# A nanobody against the C-terminal tryptophan of a YopX family protein

The most distinctive residue at this site is the tryptophan that ends the target chain, which the starting nanobody surrounds with framework and CDR side chains. The target is a YopX family protein from Streptococcus equi, possibly just one domain of it.

Target sequence: MNKEFRVWDSLCKEMNLVEIINYEDSKIYPFCKEGFKRIMHFDEAVLMQLAYYDDNVVIYDKDILRDSNSGKLGVVVYSYKHCVWKVITQTKDELLFDWLDCDVVGNAYENPELLKGIW

Starting nanobody: EVQLVESGGGLVQPGGSLRLSCAASGYTFSFDVMGWYRQAPGKGREFVAAIFFGGSPVYADSVKGRFTISRDNSKNTVYLQMNSLRAEDTAVYYCAAKNWGYPEDKYWGQGTQVTVSS

Here is the predicted structure of the unmutated complex.
């Protein structure tokens, strides 16, 4: 199991853990404890990288955070322009470093209803 | 240069329907998020609906059940089907789009007027 990523299956609308990312066949093999899960082509998948972790919190790309002090929501993204993790809020984008006192309340794919205007 | 162009606005009676379209030009990639905002005279811009690439649509409570957002990724186009229109839906409707990897940028159209009046 590759904890560096999780993967959204765009066809089945399902979040999966990652077993193998295979660049030779362009497929993502989801982790499956029992039974079978659909093997995804790269074109059908949204990979979400681990952004931050410590003893209290694990934060992935596209997680939705609630700031513990203000209750403000934001979505975690990686900025290619600035090479840094950011949180998009209703009004602006902020550094993930400034959001570490938070709760993870969902993600953009399983909980899009939390992002009414936050994108 | 990326441009978003809205169309389909107009004058309609209460209870009527309109279909808005927004076509993106000047780029080859699908946006991660496309959506609609609206602004009535004297009010702030408010969220209406959005749809994520590979994801599900999301709606403001005031339009849920009446409006349907959809997208055609091959045409880089987003649509807003507006049914059961009310006077309070009168606004300029703006298309918006974003790629998650460039959170610093959000693209906007110039807007299309929707007027609901008898």
């Amino acid at each position: 199991m590759n904890k560096e990523f999780r993967v959204w299956d765009s066809l089945c609308k399902e979040m999966n853990l990652v077993e193998i990312i295979n660049y030779e066949d362009s497929k993502i093999y989801p982790f499956c404890k029992e039974g079978f899960k659909r093997i995804m082509h790269f074109d059908e998948a949204v990979l979400m990288q681990l952004a931050y972790y410590d003893d209290n919190v694990v934060i992935y790309d596209k997680d939705i955070l609630r700031d513990s002090n203000s209750g403000k929501l934001g979505v975690v993204v990686y900025s290619y322009k600035h090479c840094v993790w950011k949180v998009i809020t209703q009004t602006k984008d902020e550094l993930l470093f400034d959001w570490l006192d938070c709760d993870v309340v969902g993600n953009a794919y399983e909980n899009p209803e939390l992002l009414k205007g936050i994108w | 240069e990326v441009q978003l162009v809205e169309s389909g606005g107009g004058l309609v009676q209460p209870g009527g329907s309109l279909r808005l379209s927004c076509a993106a030009s000047g780029y080859t990639f699908s946006f991660d998020v496309m959506g609609w905002y609206r602004q009535a005279p004297g009010k702030g811009r408010e969220f209406v609906a959005a749809i994520f690439f590979g994801g599900s649509p999301v709606y403001a409570d005031s339009v849920k059940g009446r409006f349907t957002i959809s997208r055609d990724n091959s045409k880089n186009t987003v649509y807003l089907q507006m049914n059961s229109l009310r006077a309070e839906d009168t606004a300029v409707y703006y298309c918006a789009a974003k790629n998650w990897g460039y959170p610093e940028d959000k693209y906007w159209g110039q807007g299309t007027q929707v007027t609901v009046s008898s």

Nothing here is measured: the structures are computer models, and the binding effects are predicted from them. Numbering is sequential along each chain, with no antibody scheme. All mutations are in the binder, and each variant is built on the running best.

## The CDR2 and CDR3 contact patches

With Gly54→Leu and Gly101→Ile, predicted affinity slips. In CDR2, Leu54 keeps a backbone hydrogen bond to target Trp8, drops the one to Lys13, and packs against Ser10, Glu44, Ala45 and Val46. In CDR3, Ile101 touches target Tyr80 but loses glycine's backbone-to-backbone hydrogen bond with it. A β-branched residue may suit that loop poorly, though the mutations are not separated here.

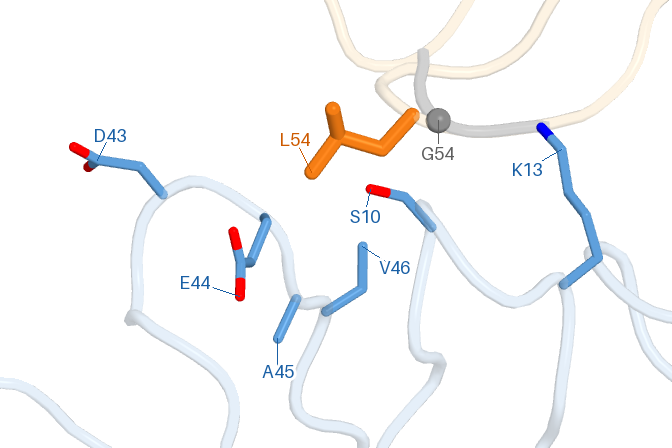
Gly54→Leu near target Ser10, Glu44, Ala45 and Val46, with the old side chain gray, the new one orange and target residues blue. Throughout, dashed lines are the polar contacts of just the one model drawn; only those that persist from model to model count as bonds in the text.

Next come Gly35→Tyr, Ala97→Gly, Tyr102→Leu and Pro103→Ser: modelled binding holds steady, so the starting design stays. Tyr35 reaches the terminal tryptophan, target Trp119, while binder Tyr37 loses it and Gly97 has no stable contact. Leu102 only grazes target Tyr80, and Ser103 trades proline's packing on Val77, Ser79 and Ile88 for hydrogen bonds to Ser79 and Lys86. Gains and losses may simply cancel.

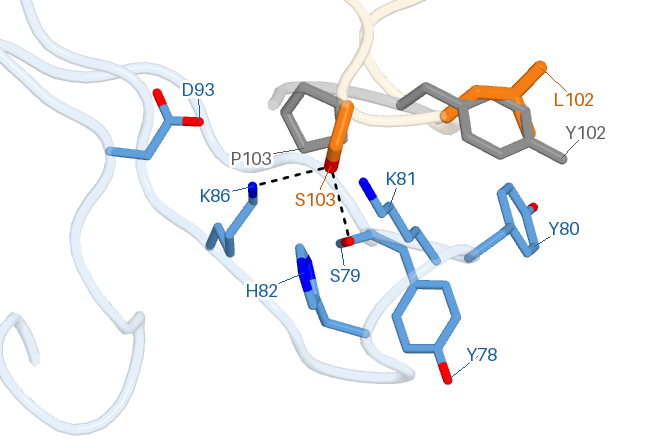
Pro103→Ser and Tyr102→Leu beside target Ser79, Tyr80, Lys81 and Lys86.

The Tyr59→Gly, Tyr102→Phe variant's computed affinity decreases. Phe102 sits against target Tyr80 as tyrosine did, and Gly59 adds a backbone hydrogen bond to target Lys116. Those contacts don't explain the drop; perhaps glycine loosens the strand leaving CDR2.

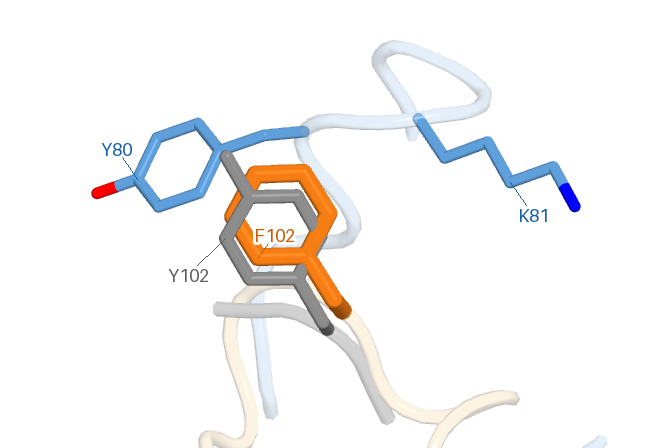
Tyr102→Phe next to target Tyr80 and Lys81.

Against the running best, Trp100→His with Glu104→Trp is predicted to give a far poorer binder. No reliable pose emerges, so we can only consider what is removed. Trp100 spanned target Lys62, Val75, Val77, Ile88 and Trp119, a largely nonpolar surface that histidine would cover less well. Glu104 made a hydrogen bond to target Ser79 and a salt bridge with Lys86. Either loss could matter.

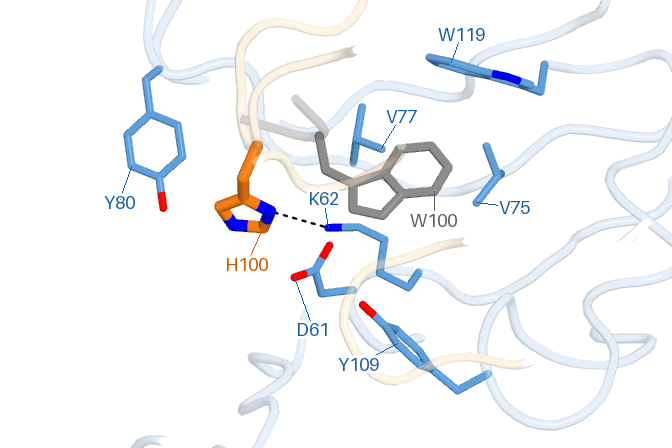
Trp100→His with target Lys62, Val75, Val77 and Trp119.

When Gly54→Leu is paired with Val58→Ser, predicted affinity climbs, and this becomes the running best. Leu54 again covers the target's Ser10 and Glu44–Val46 patch, which glycine has no side chain to reach. Ser58 keeps valine's contact with target Pro112 and swaps Lys116 for Glu113, plausibly suiting that polar helix face. Since the same leucine works here, Ile101 looks the likelier liability in the first variant.

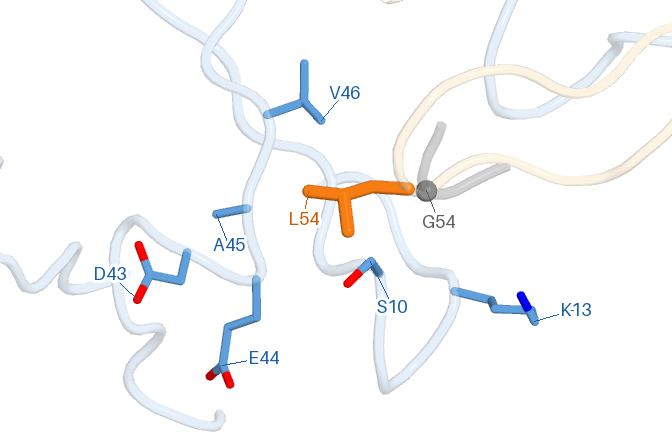
Gly54→Leu facing target Ser10, Glu44, Ala45 and Val46.

## Around Trp119 and the neighboring loops

Val33→Phe plus Lys98→Glu: computed binding deteriorates sharply. Phe33 in CDR1 still contacts target Trp119, but Glu98 in CDR3 gives up lysine's packing and its hydrogen bond to the Trp119 backbone. Binder Ala96 also loses contact. An acid may be repelled by the terminal carboxylate, and the bulky phenylalanine may crowd the pocket.

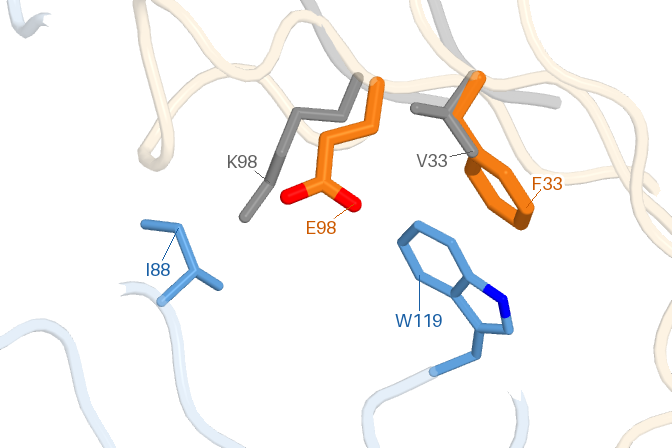
Lys98→Glu and Val33→Phe around target Trp119 and Ile88.

For Phe52→Lys with Pro103→Asn, expected affinity falls a long way, and the model cannot place the binder convincingly. Phe52 had rested on target Ala108, Tyr109 and Leu115, and Pro103 on Val77, Ser79 and Ile88. Serine was tolerated at 103 earlier, which makes a charge on the hydrophobic patch under 52 my main suspect.

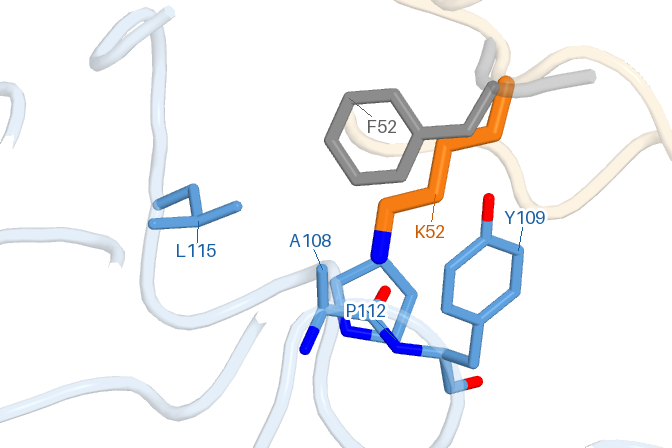
Phe52→Lys, overlaid on the earlier pose, near target Ala108, Tyr109 and Leu115.

Phe53→Ser and Lys106→Phe are predicted to leave a much weaker binder. Neither new residue holds a contact, whereas Phe53's backbone had bonded to target Tyr109 and Lys106 had lain against Trp119. The hydrogen bonds from binder Lys98 to target Trp119 and from binder Gly101 to target Tyr80 also vanish, suggesting a wider shift in the loops.

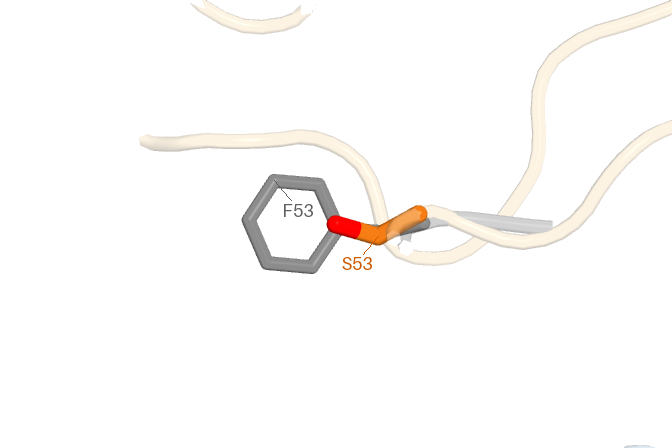
Phe53→Ser, with no target residue close enough to draw.

With Ser56→Asn and Pro103→Lys, modelled affinity drops steeply. Position 56 stays at the fringe of the interface. Lys103 loses all of proline's packing, and neighboring Glu104 loses its hydrogen bond to target Ser79. A long cation probably fits badly so near target Lys81 and Lys86.

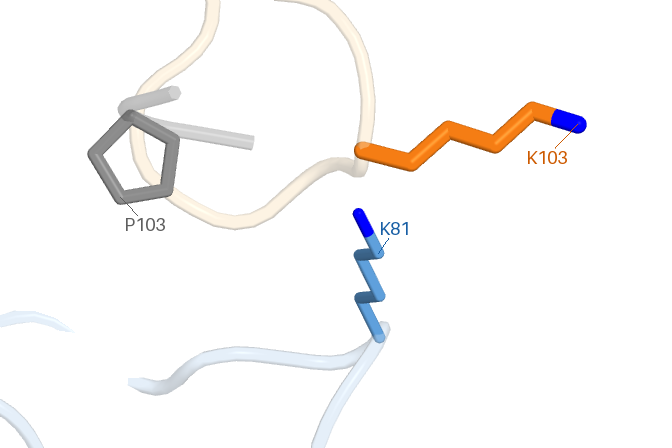
Pro103→Lys near target Lys81, with the old binder overlaid on the new pose.

Gly55→Asp plus Tyr102→Ser: predicted binding is far worse, with no trustworthy pose. Gly55 only brushed target Tyr109, while Tyr102 packed against Tyr80 and Lys81. Leucine was tolerated at 102 with little contact, so serine may be too small or polar there, or the CDR2 turn may need its glycine.

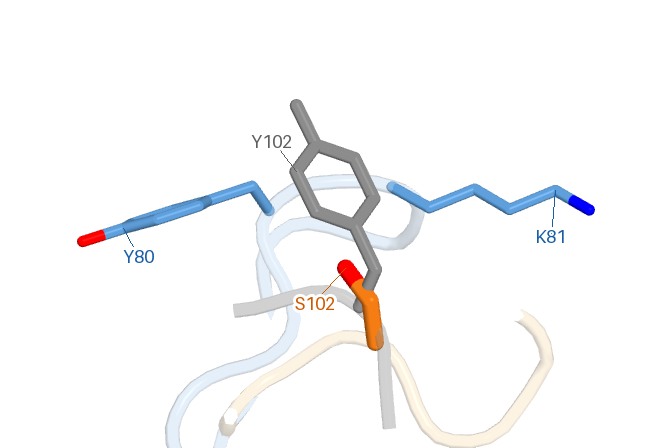
Tyr102→Ser, overlaid on the earlier pose, beside target Tyr80 and Lys81.

The variant combining Val33→Ile, Phe52→Leu, Ser56→Gly and Lys106→Met has higher computed affinity and becomes the running best. Ile33 and Met106 retain contact with target Trp119, Leu52 keeps Ala108, Tyr109 and Leu115, and Gly56 remains peripheral. Binder Phe47 picks up target Trp119, while binder Trp100 trades it for Ala108. A snugger nonpolar fit is plausible, but no single mutation can take the credit.

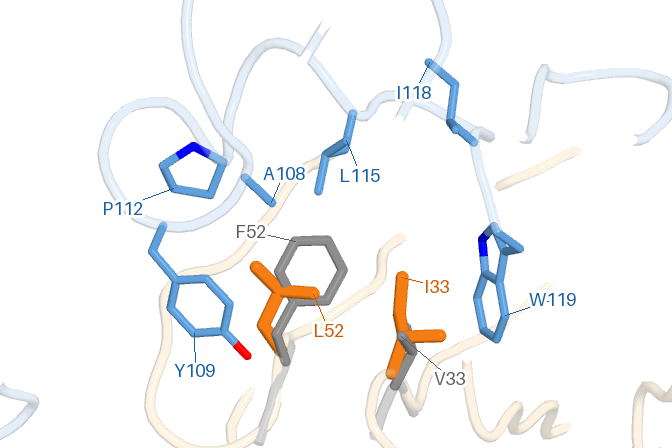
Phe52→Leu and Val33→Ile among target Ala108, Tyr109, Leu115 and Trp119.

Gly35→Val with Ala50→His is predicted to leave binding about unchanged, and is not kept. Val35 now packs against target Trp119, and His50 adds a hydrogen bond to it and a contact with Leu115. However, binder Tyr37 and Phe47 lose their packing on Trp119. Filling this pocket seems only to exchange one set of contacts for another.

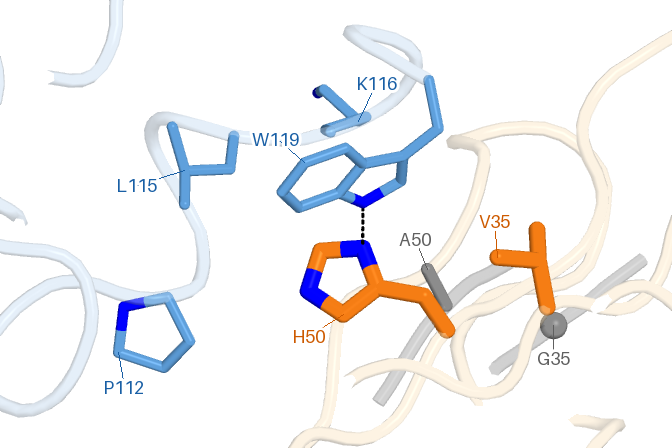
Ala50→His and Gly35→Val next to target Leu115 and Trp119.

## CDR2 and the Pro112–Lys116 helix

With Phe53→Tyr and Ser58→Ala, predicted affinity is preserved, and the running best stays. Tyr53 makes the same backbone hydrogen bond to target Tyr109, which needs no ring hydroxyl. Ala58 keeps serine's contact with target Leu115 and adds Glu113, so the serine hydroxyl looks dispensable here.

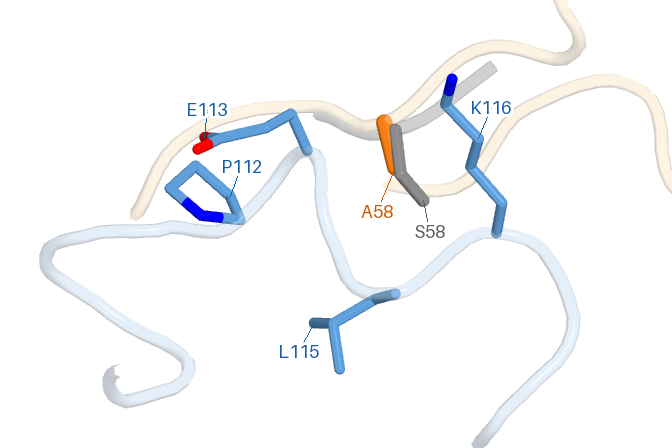
Ser58→Ala against target Pro112, Glu113, Leu115 and Lys116.

Gly55→Leu plus Gly56→Asp: modelled binding deteriorates badly. Both glycines made little contact, while Leu55 packs on target Trp8, Tyr109 and Pro112, and Asp56 forms a salt bridge with Lys13. Yet binder Leu52 loses target Ala108, and binder Lys98 loses its bond to Trp119. Both variants replacing Gly55 fare poorly, which suggests the turn's shape matters more than added contacts.

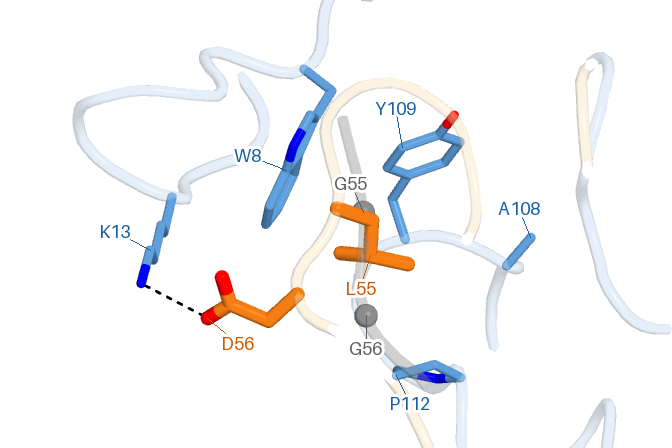
Gly55→Leu and Gly56→Asp near target Trp8, Lys13, Tyr109 and Pro112.

## The Trp119 pocket and the surfaces flanking it

The Ile33→Thr, Gly101→Glu variant's expected affinity decreases. Thr33 still touches target Trp119, and Glu101 keeps the backbone bond to target Tyr80 while adding packing, so the contacts give no clear cause. Threonine may be too polar beside the indole, or the loop may prefer glycine's flexibility at 101.

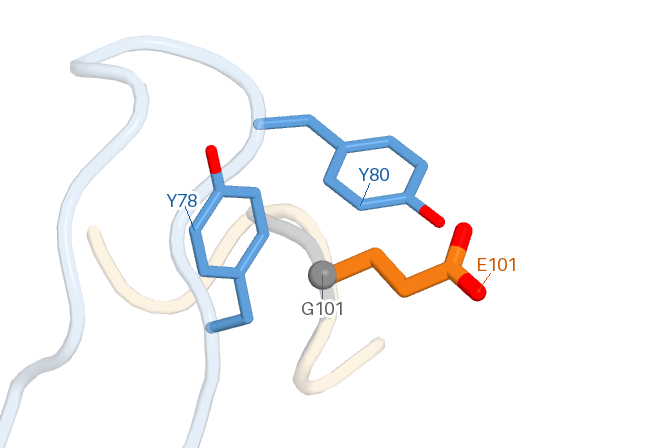
Gly101→Glu beside target Tyr78 and Tyr80.

Ala50→Arg with Ser58→Leu is predicted to make a poorer binder. Arg50 keeps contact with target Trp119 and bonds to the backbone of Leu115 and Ile118, while Leu58 moves from Leu115 to Lys116. Binder Tyr37 loses its hydrogen bond and packing with Trp119, and binder Phe47 loses Lys116. The added bulk probably pushes these framework aromatics off the target.

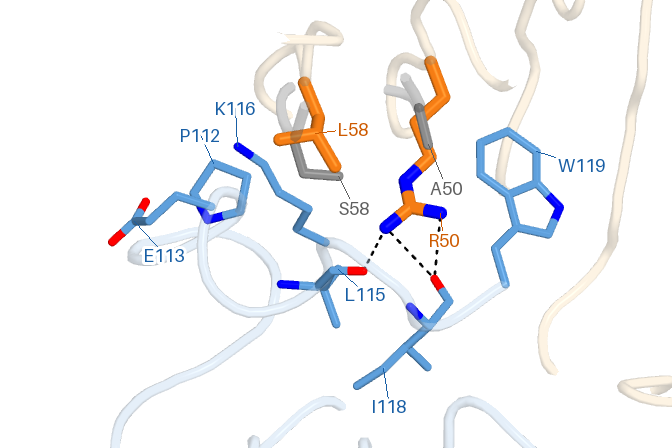
Ser58→Leu and Ala50→Arg along target Leu115, Lys116, Ile118 and Trp119.

With Ser58→Val and Asn99→Asp, computed affinity holds level, and neither is carried forward. Val58 extends serine's contact with target Leu115 to Pro112, Glu113 and Lys116, while position 99 has no lasting contact either way. Restoring valine at no apparent cost hints that Leu54 drove the earlier gain it shared with Ser58.

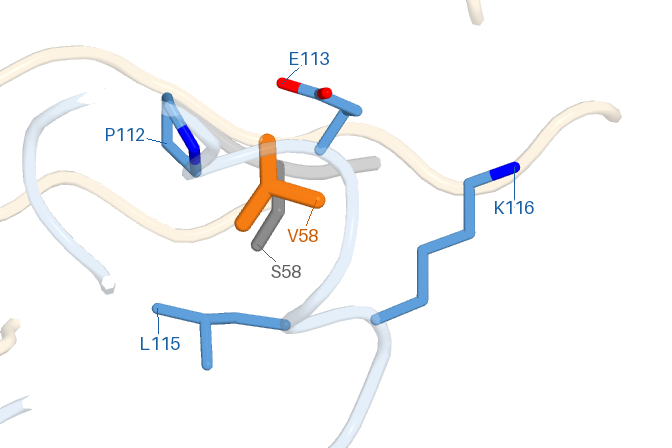
Ser58→Val facing target Pro112, Glu113, Leu115 and Lys116.

Tyr59→Phe plus Lys98→Gln: predicted binding improves, giving a new running best. Position 59 only skims target Lys116 before and after. Gln98 keeps lysine's packing on target Trp119 but hydrogen-bonds to its side chain instead of its backbone, while binder Tyr37 makes the opposite switch. Binder Ser58 also gains bonds to the backbone of target Pro112 and Glu113. A neutral amide may be easier to bury than lysine, although Phe59 could contribute too.

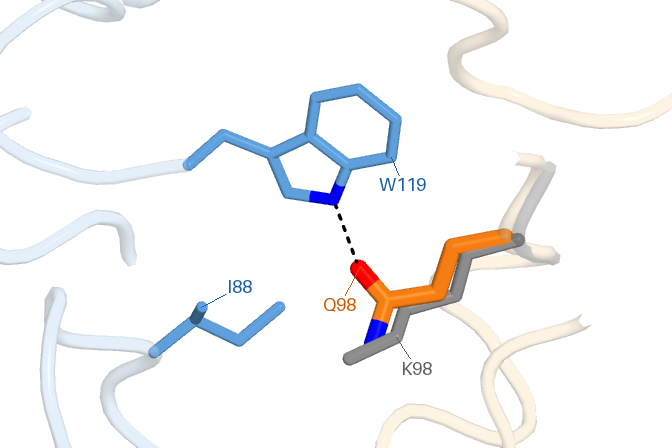
Lys98→Gln near target Trp119 and Ile88.

The Gly56→Phe, Pro57→Lys, Trp100→Leu and Pro103→Gln variant's modelled affinity is far lower, and no dependable pose is found. Gly56 and Pro57 were marginal contacts near target Pro112. Trp100 covered target Lys62, Val75, Val77, Ile88, Ala108 and Leu115, with Pro103 sharing Val77 and Ile88. Disrupting that CDR3 packing is a likely cause, but the mutations cannot be disentangled.

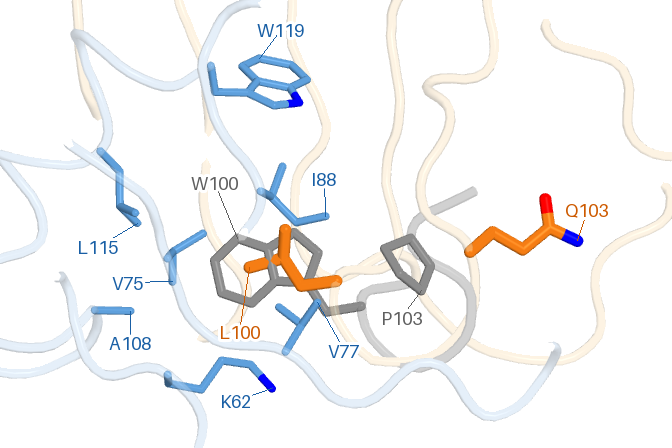
Trp100→Leu and Pro103→Gln with target Lys62, Val75, Val77 and Ile88.

## The complex as a whole

The best design overall carries Val33→Ile, Phe52→Leu, Gly54→Leu, Ser56→Gly, Val58→Ser, Tyr59→Phe, Lys98→Gln and Lys106→Met. It is predicted to bind far better than the starting nanobody, with a confidently modelled interface.

Final sequence: EVQLVESGGGLVQPGGSLRLSCAASGYTFSFDIMGWYRQAPGKGREFVAAILFLGGPSFADSVKGRFTISRDNSKNTVYLQMNSLRAEDTAVYYCAAQNWGYPEDMYWGQGTQVTVSS

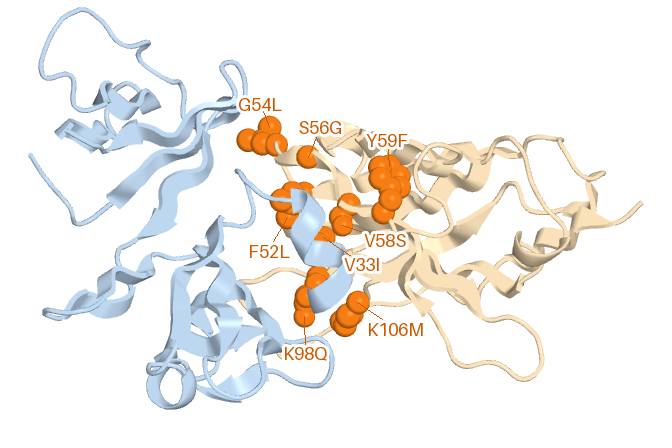
The whole final complex, with the target pale blue, the binder pale orange and side chains that differ from the start as orange spheres.

## What this target wants

The predictions favor a mostly nonpolar pocket around target Trp119, built from binder Ile33, Tyr37, Phe47, Ala50, Ala96 and Met106, with Gln98 as a neutral hydrogen-bond partner. Enlarging positions 35 and 50 brings no predicted gain.

In CDR3, they favor Trp100 and Pro103 over the target's Val77 and Ile88 surface, glycine at 101 and a sizeable side chain at 102 beside target Tyr80, and Glu104 paired with target Lys86. In CDR2, they favor leucine at 52 against target Tyr109 and Leu115, an aromatic at 53, leucine at 54 toward target Val46, glycine at 55, and serine, alanine or valine at 58. Framework Asp61 supplies a salt bridge to target Lys116.

The mutations to avoid are inferred from combined variants: lysine at 52 or 103, an acid at 98, arginine at 50, glycine at 59, and replacements for Gly55, Trp100 or Gly101. Throughout, the models favor keeping the loops and the Trp119 pocket intact over adding contacts that disturb them.